Designing an antibody against the RlmD TRAM domain

A histidine on a short loop between two strands marks this site on the TRAM domain of RlmD, the 23S rRNA (uracil(1939)-C(5))-methyltransferase of Francisella tularensis subsp. novicida. All structures and binding effects here are predicted, not measured.

The target sequence is: MGRSRHHNKLKEGIFEAEITALSHDGRGIAKVDGKTTFIPFTLPGEVVKFEYTFTKAKFDEAKVVE

The starting antibody Fv is: VH: EVQLVQSGAEVKKPGSSVKVSCKASGGTLSHIAASWVRQAPGQGLEWMGGIISLVDDANYAQKFQGRVTITADESTSTAYMELSSLRSEDTAVYYCARYEVGGTPSYSWGQGTLVTVSS VL: NFMLTQPHSVSESPGKTVTISCTRSSGGIEEMDVYWYQQRPGSAPTTVIYRPDSRQSGVPDRFSGSIDSSSNSASLTISGLKTEDEADYYCQSSDFSKSHLVFGGGTKLTVL

The predicted pose of the binder on its target:
Amino acid sequence: MGRSRHHNKLKEGIFEAEITALSHDGRGIAKVDGKTTFIPFTLPGEVVKFEYTFTKAKFDEAKVVE
Amino acid sequence: EVQLVQSGAEVKKPGSSVKVSCKASGGTLSHIAASWVRQAPGQGLEWMGGIISLVDDANYAQKFQGRVTITADESTSTAYMELSSLRSEDTAVYYCARYEVGGTPSYSWGQGTLVTVSS
Amino acid sequence: NFMLTQPHSVSESPGKTVTISCTRSSGGIEEMDVYWYQQRPGSAPTTVIYRPDSRQSGVPDRFSGSIDSSSNSASLTISGLKTEDEADYYCQSSDFSKSHLVFGGGTKLTVL
């Protein structure tokens, strides 16, 4: 787990989701099309615009773009 | 409002195991994101591991890999930490810490559980 | 994981201002949120700062947090220092590539 090169294709573009929880390590958690996405620097209750940085089988990672 | 209550102090023999609980009082959460942190006498805070029950994902500090198991029971809003093969240097106060779900973030610590490992 | 280095101790007189540093060994301090915890003797830690510069509910506004990218550090500043501020202070960040927390070694604040 973590950042690494994969053959999986990242979803391109800017997406939007509501942050509903925090992980134990402080990243915001959003459910995007049924899949859990971790987004640092976000808090529950925020609606954020983001882009994906990594795709994993169990969850995705992203960064805030605004 | 929500408070974290940990199980009581324990005295253990070397080679045994201990399981500490951490229950969120006053509510039931749909998922648990919790860390376990210990503090030996006179020492600093040492992260042991954490769990995100939503994705059934537990992560452990390398020092404890293989000896620690962290679990969660969402129906009782309780996180658990089990440490096996206890040694005298495992004598410490064990803390849980959790985020409370809500508007303004609230990061809470349990009261701590003293585990004494005596020969 | 990276390390977070804090001074072992700091001291200052009542009414003055003290700053406690927290320097990250590799990667950027700005890569993840930074938390600050206060621990009085015999007590559990309590959160004072989250998201490097946001105070936890109930924390006096004389406590503040900041980030300095040029020194790769976070700082906790306590102005109007009071004797009840004597405590150990810990910074904490995360290595999200491993989903790990990283704690600083702690700083003992003495108010003389």

Antibody residues are marked HC (heavy chain) or LC (light chain) and numbered sequentially along each chain; unmarked residues belong to the target. Each variant is built on and compared with the current lead, initially the starting design.

Do HC Ile51→Lys and LC Phe96→Trp bring a gain in affinity? The isoleucine grazes His24, while the phenylalanine rests against Arg27. No, predicted affinity falls. The variant has no reliable pose, so its contacts cannot show which mutation is responsible.

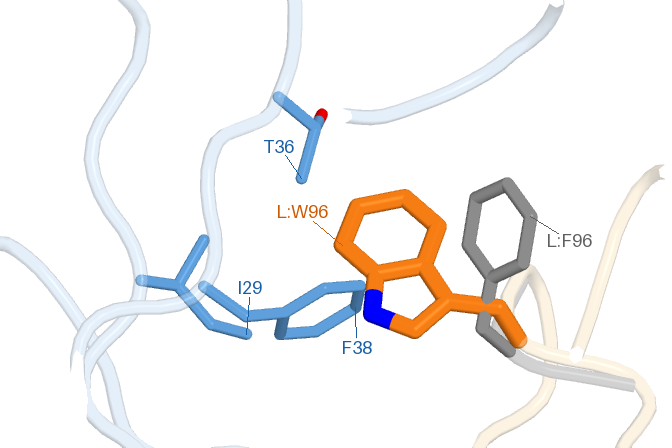
LC Phe96→Trp near Ile29, Thr36 and Phe38, with the old binder overlaid on the new pose (old side chain gray, new orange, target residues blue). The close-ups each come from a single predicted structure, whose polar contacts are dashed; the text goes by what most predictions agree on, which may be fewer bonds.

Would HC Ser35→Thr, at a serine just within reach of His24, make a stronger or weaker binder? Neither; predicted binding is comparable, and the current lead stays. The pose is too uncertain to place the extra methyl group.

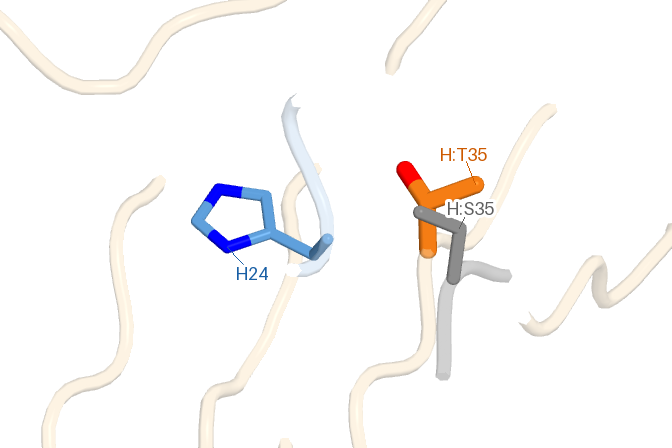
HC Ser35→Thr beside His24.

Should we worry about HC Val101→Ser, where the valine only brushes Thr20? No, it is expected to enhance binding, and this variant becomes the current lead. Serine makes equally little contact. A small polar group may simply suit this edge of the interface better than a hydrophobic one.

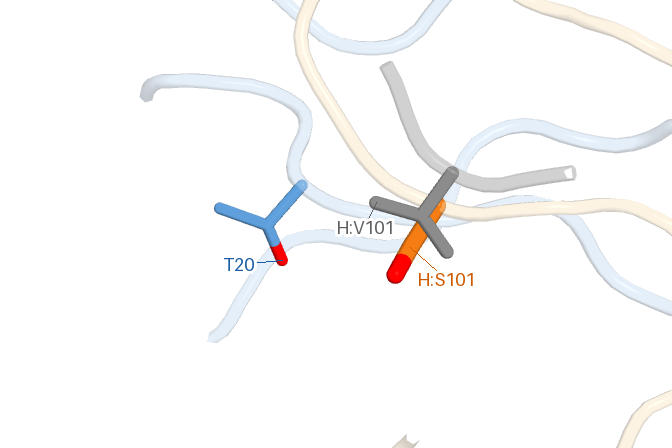
HC Val101→Ser beside Thr20.

What is the consequence of HC Ala33→Thr, at an alanine lying against Ser23? Reduced binding is predicted. Threonine touches Leu22 and Ser23 and hydrogen-bonds to the Leu22 backbone, but HC Tyr99 trades Ser23 and Gly26 for Pro44, and HC Pro105 loses Leu43. The branched side chain may disturb more packing than its bond repays.

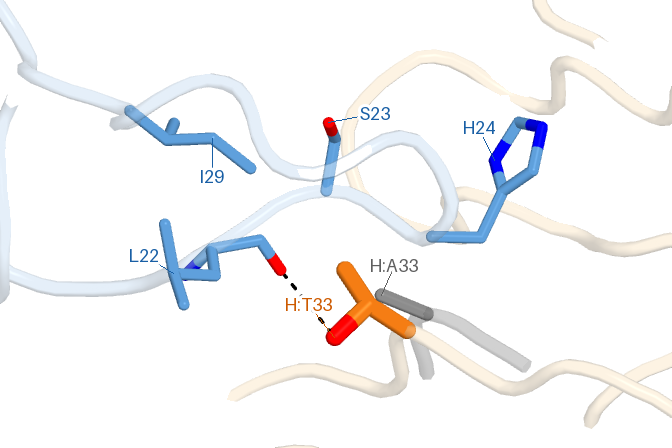
HC Ala33→Thr with Leu22, Ser23, His24 and Ile29.

What do LC Phe96→Tyr and LC Leu101→Met do to affinity? In the current lead, the phenylalanine has no consistent target contact and the leucine meets Asp25. Together they raise predicted affinity, and both are kept. Tyrosine lies against Asp25, Arg27 and Pro40, while methionine retains Asp25. A ring with a polar tip plausibly suits this charged patch, though neither mutation can take sole credit.

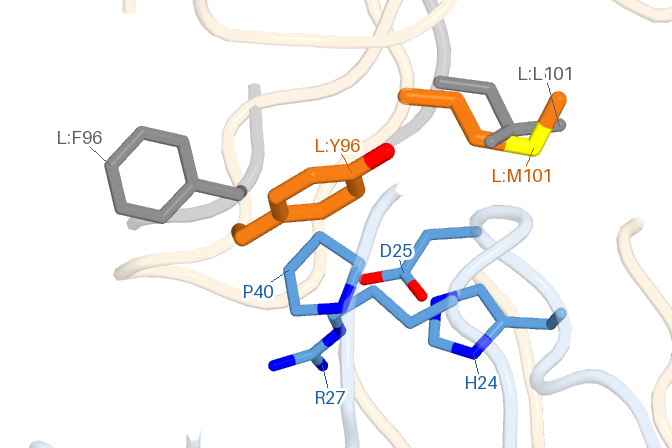
LC Phe96→Tyr and LC Leu101→Met with His24, Asp25, Arg27 and Pro40.

How do HC Ser35→Asn and HC Val55→Asp change binding? The serine skims His24, and the valine sits against Thr36 and Phe59. They severely erode modelled binding, and no dependable pose emerges. Putting a charge against Phe59 could be costly, but the asparagine may also contribute.

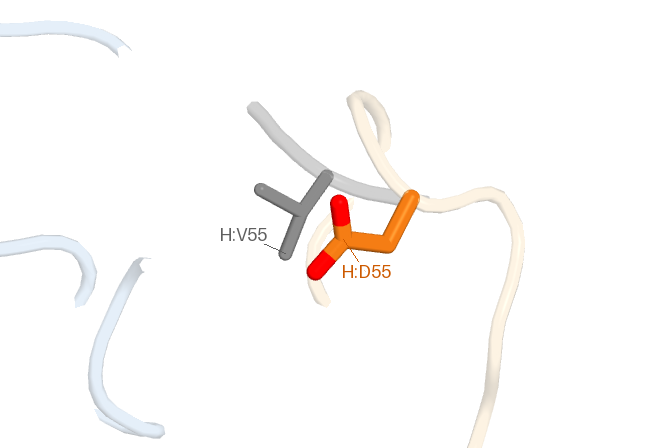
HC Val55→Asp, with the old binder overlaid on the new pose and no target residue near enough to draw.

Is LC Met32→Gly, at a methionine that hardly reaches Phe41, a gain-of-affinity mutation? Yes, predicted affinity improves, and glycine joins the current lead. Contact with Phe41 stays marginal and HC Tyr99 loses His24, so the contacts do not explain the gain.

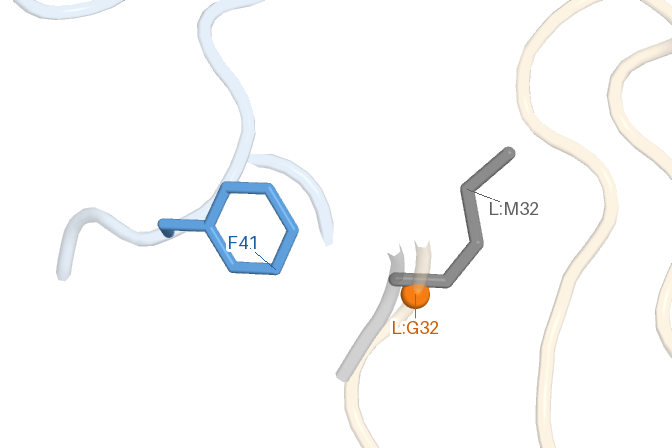
LC Met32→Gly beside Phe41.

Would HC Tyr107→Trp with LC Tyr96→Met give a stronger or weaker binder? The HC tyrosine grazes His24, while the LC tyrosine covers Asp25, Arg27 and Pro40. Much weaker, by prediction. Tryptophan presses on Leu22 and His24, and methionine gives up Asp25 for Phe41. HC Tyr99 again leaves Ser23 and Gly26, and HC Pro105 leaves Leu43. Crowding by tryptophan, loss of the LC ring, or both could be responsible.

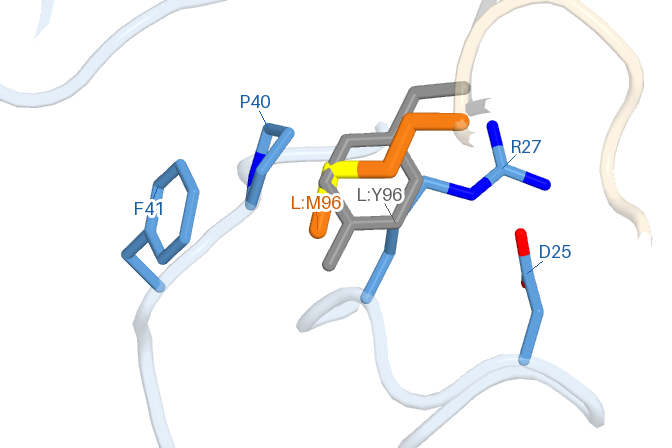
LC Tyr96→Met with Asp25, Arg27, Pro40 and Phe41.

Should we worry about HC Ala33→Ser with LC Tyr96→Phe? The alanine touches Ser23, and the tyrosine Asp25, Arg27 and Pro40. No, the pair seems to leave predicted binding alone, and neither is adopted. Serine keeps Ser23 and hydrogen-bonds to the Leu22 backbone; phenylalanine keeps the tyrosine's partners and adds Phe41. Unless the two effects cancel, the tyrosine hydroxyl appears dispensable.

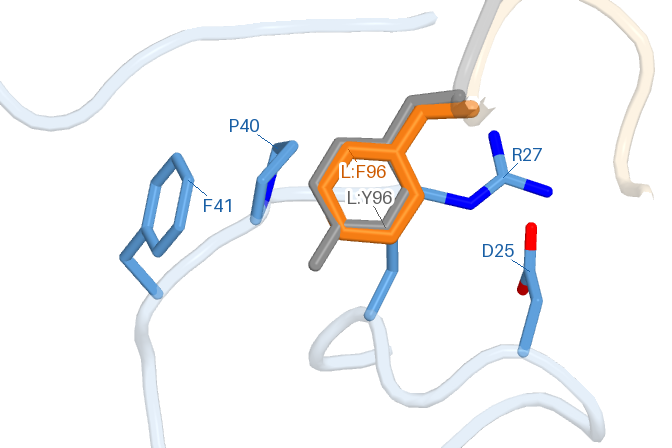
LC Tyr96→Phe with Asp25, Arg27, Pro40 and Phe41.

What follows from reverting LC Met101→Leu, where methionine rests on His24 and Asp25? Computed binding is essentially unaltered, and methionine stays. Leucine reaches both residues, suggesting that either hydrophobic side chain serves and that the earlier paired gain owed more to LC Tyr96.

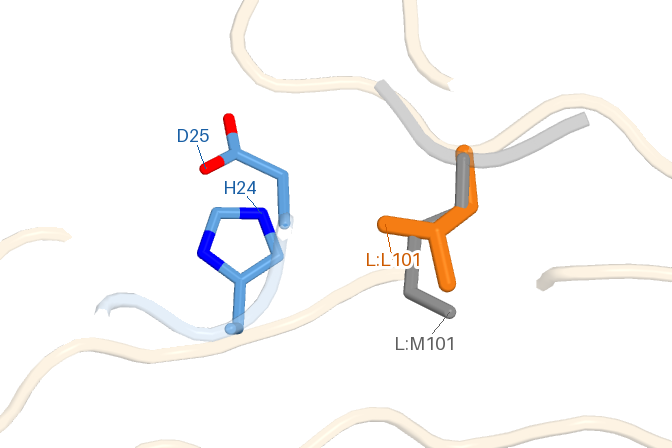
LC Met101→Leu with His24 and Asp25.

What does HC Ile52→Thr do to affinity, given that isoleucine contacts Ser23, His24 and Phe38? It raises predicted affinity and is carried forward. Threonine gives up Phe38 but keeps Ser23 and hydrogen-bonds to both the backbone and side chain of His24, which HC Asn59 now also touches. The hydroxyl probably satisfies polar groups that isoleucine could only cover.

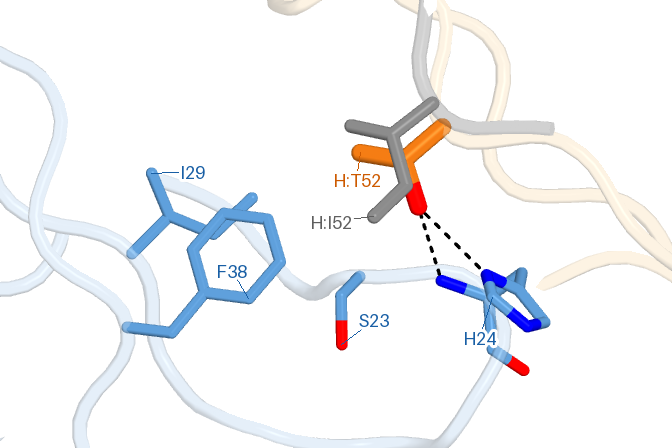
HC Ile52→Thr with Ser23, His24, Ile29 and Phe38.

How does HC Ala33→His, at the alanine facing Ser23, change binding? It erodes predicted binding. Histidine keeps Ser23 and bonds to the Leu22 backbone, but HC Asn59 loses His24 and HC Tyr99 shifts from Gly26 toward Ala21 and Pro44. Serine, threonine and histidine all make that bond, yet only serine appears tolerated, which suggests a size limit.

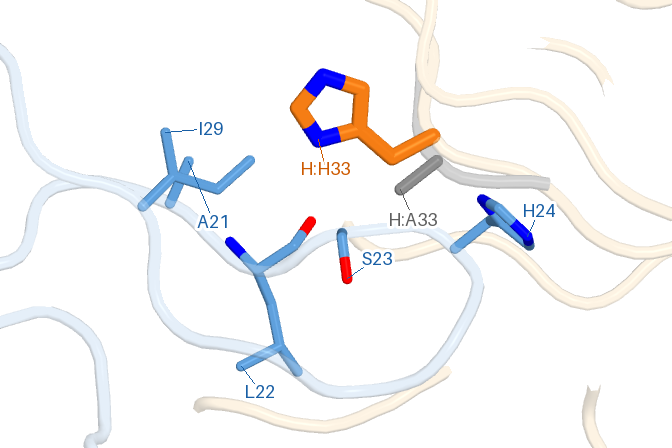
HC Ala33→His with Ala21, Leu22, Ser23, His24 and Ile29.

Does LC Gly32→Leu, at the fringe of Phe41, bring a gain in affinity? No, predicted affinity is about unchanged, and glycine remains. Leucine also scarcely reaches Phe41. Its tolerance suggests that smallness alone does not explain glycine's advantage over methionine.

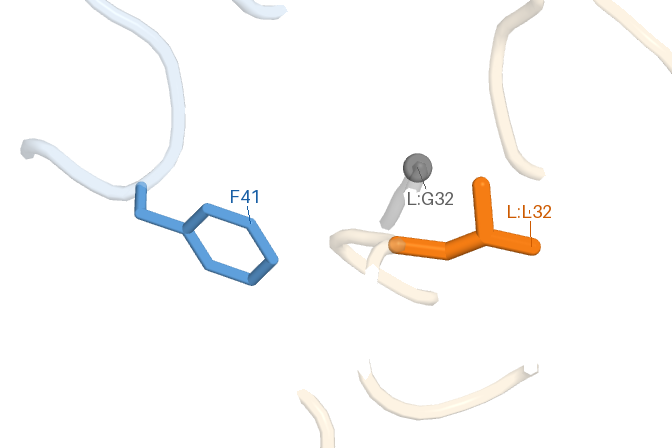
LC Gly32→Leu beside Phe41.

Would HC Ala34→Tyr with LC Glu30→Phe bind more strongly or more weakly? The old residues only brush His24 and Phe41, respectively. Neither; modelled binding is comparable, and the current lead stands. The new rings make equally faint contact, so their bulk probably adds little to the interface.

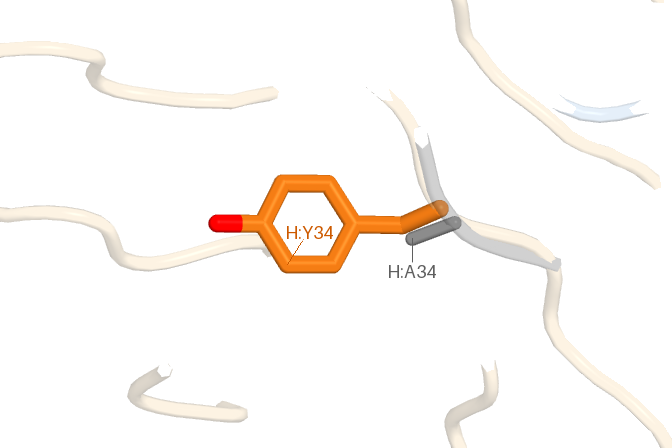
HC Ala34→Tyr, with no target residue near enough to draw.

Should we worry about LC Ser99→His? The serine hydrogen-bonds to Arg27 and, through its backbone, to His24. Yes, binding is predicted to worsen. Histidine keeps both bonds and leans on Arg27 and Phe59, while HC Asp57 gains a salt bridge to Arg27. HC Asn59 loses His24, which may matter, but the contacts give no clear explanation.

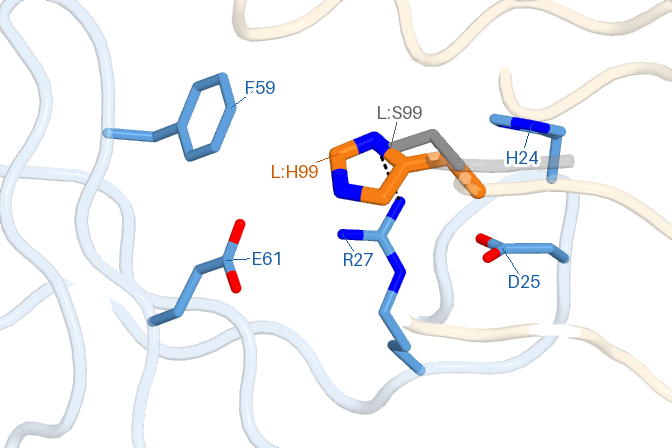
LC Ser99→His with His24, Asp25, Arg27, Phe59 and Glu61.

The best design overall carries HC Ile52→Thr, HC Val101→Ser, LC Met32→Gly, LC Phe96→Tyr and LC Leu101→Met, and is predicted to bind far better than the start.

Its sequence is: VH: EVQLVQSGAEVKKPGSSVKVSCKASGGTLSHIAASWVRQAPGQGLEWMGGITSLVDDANYAQKFQGRVTITADESTSTAYMELSSLRSEDTAVYYCARYESGGTPSYSWGQGTLVTVSS VL: NFMLTQPHSVSESPGKTVTISCTRSSGGIEEGDVYWYQQRPGSAPTTVIYRPDSRQSGVPDRFSGSIDSSSNSASLTISGLKTEDEADYYCQSSDYSKSHMVFGGGTKLTVL

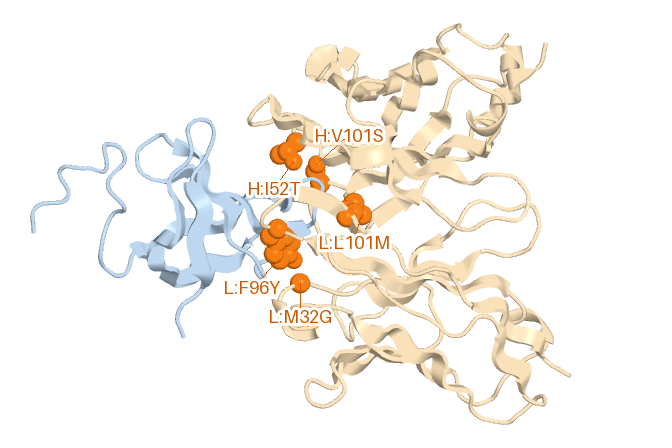
The final complex, with the target pale blue, the binder pale orange and side chains that differ from the start as orange spheres.

The predictions favor a binder that meets the His24 loop with small polar side chains: HC Thr52 bonding to His24, LC Ser94 to the Asp25 backbone, and LC Ser99 to His24 and Arg27. They also favor an aromatic ring at LC 96 across Asp25, Arg27 and Pro40, with methionine or leucine at LC 101. Around this center, HC Val55 supplies nonpolar contact with Thr36, Phe38 and Phe59, HC Tyr99 covers Leu22 and Gly26, and HC Pro105 meets Leu43. At the edges, serine is preferred to valine at HC 101, and glycine or leucine suits LC 32.

The predictions argue against side chains larger than alanine or serine at HC 33, and against histidine at LC 99. Less certainly, because they appear only in pairs, they disfavor lysine at HC 51 with tryptophan at LC 96, asparagine at HC 35 with aspartate at HC 55, and tryptophan at HC 107 with methionine at LC 96. On this surface, an added contact seems worth little if its bulk unsettles the neighbors.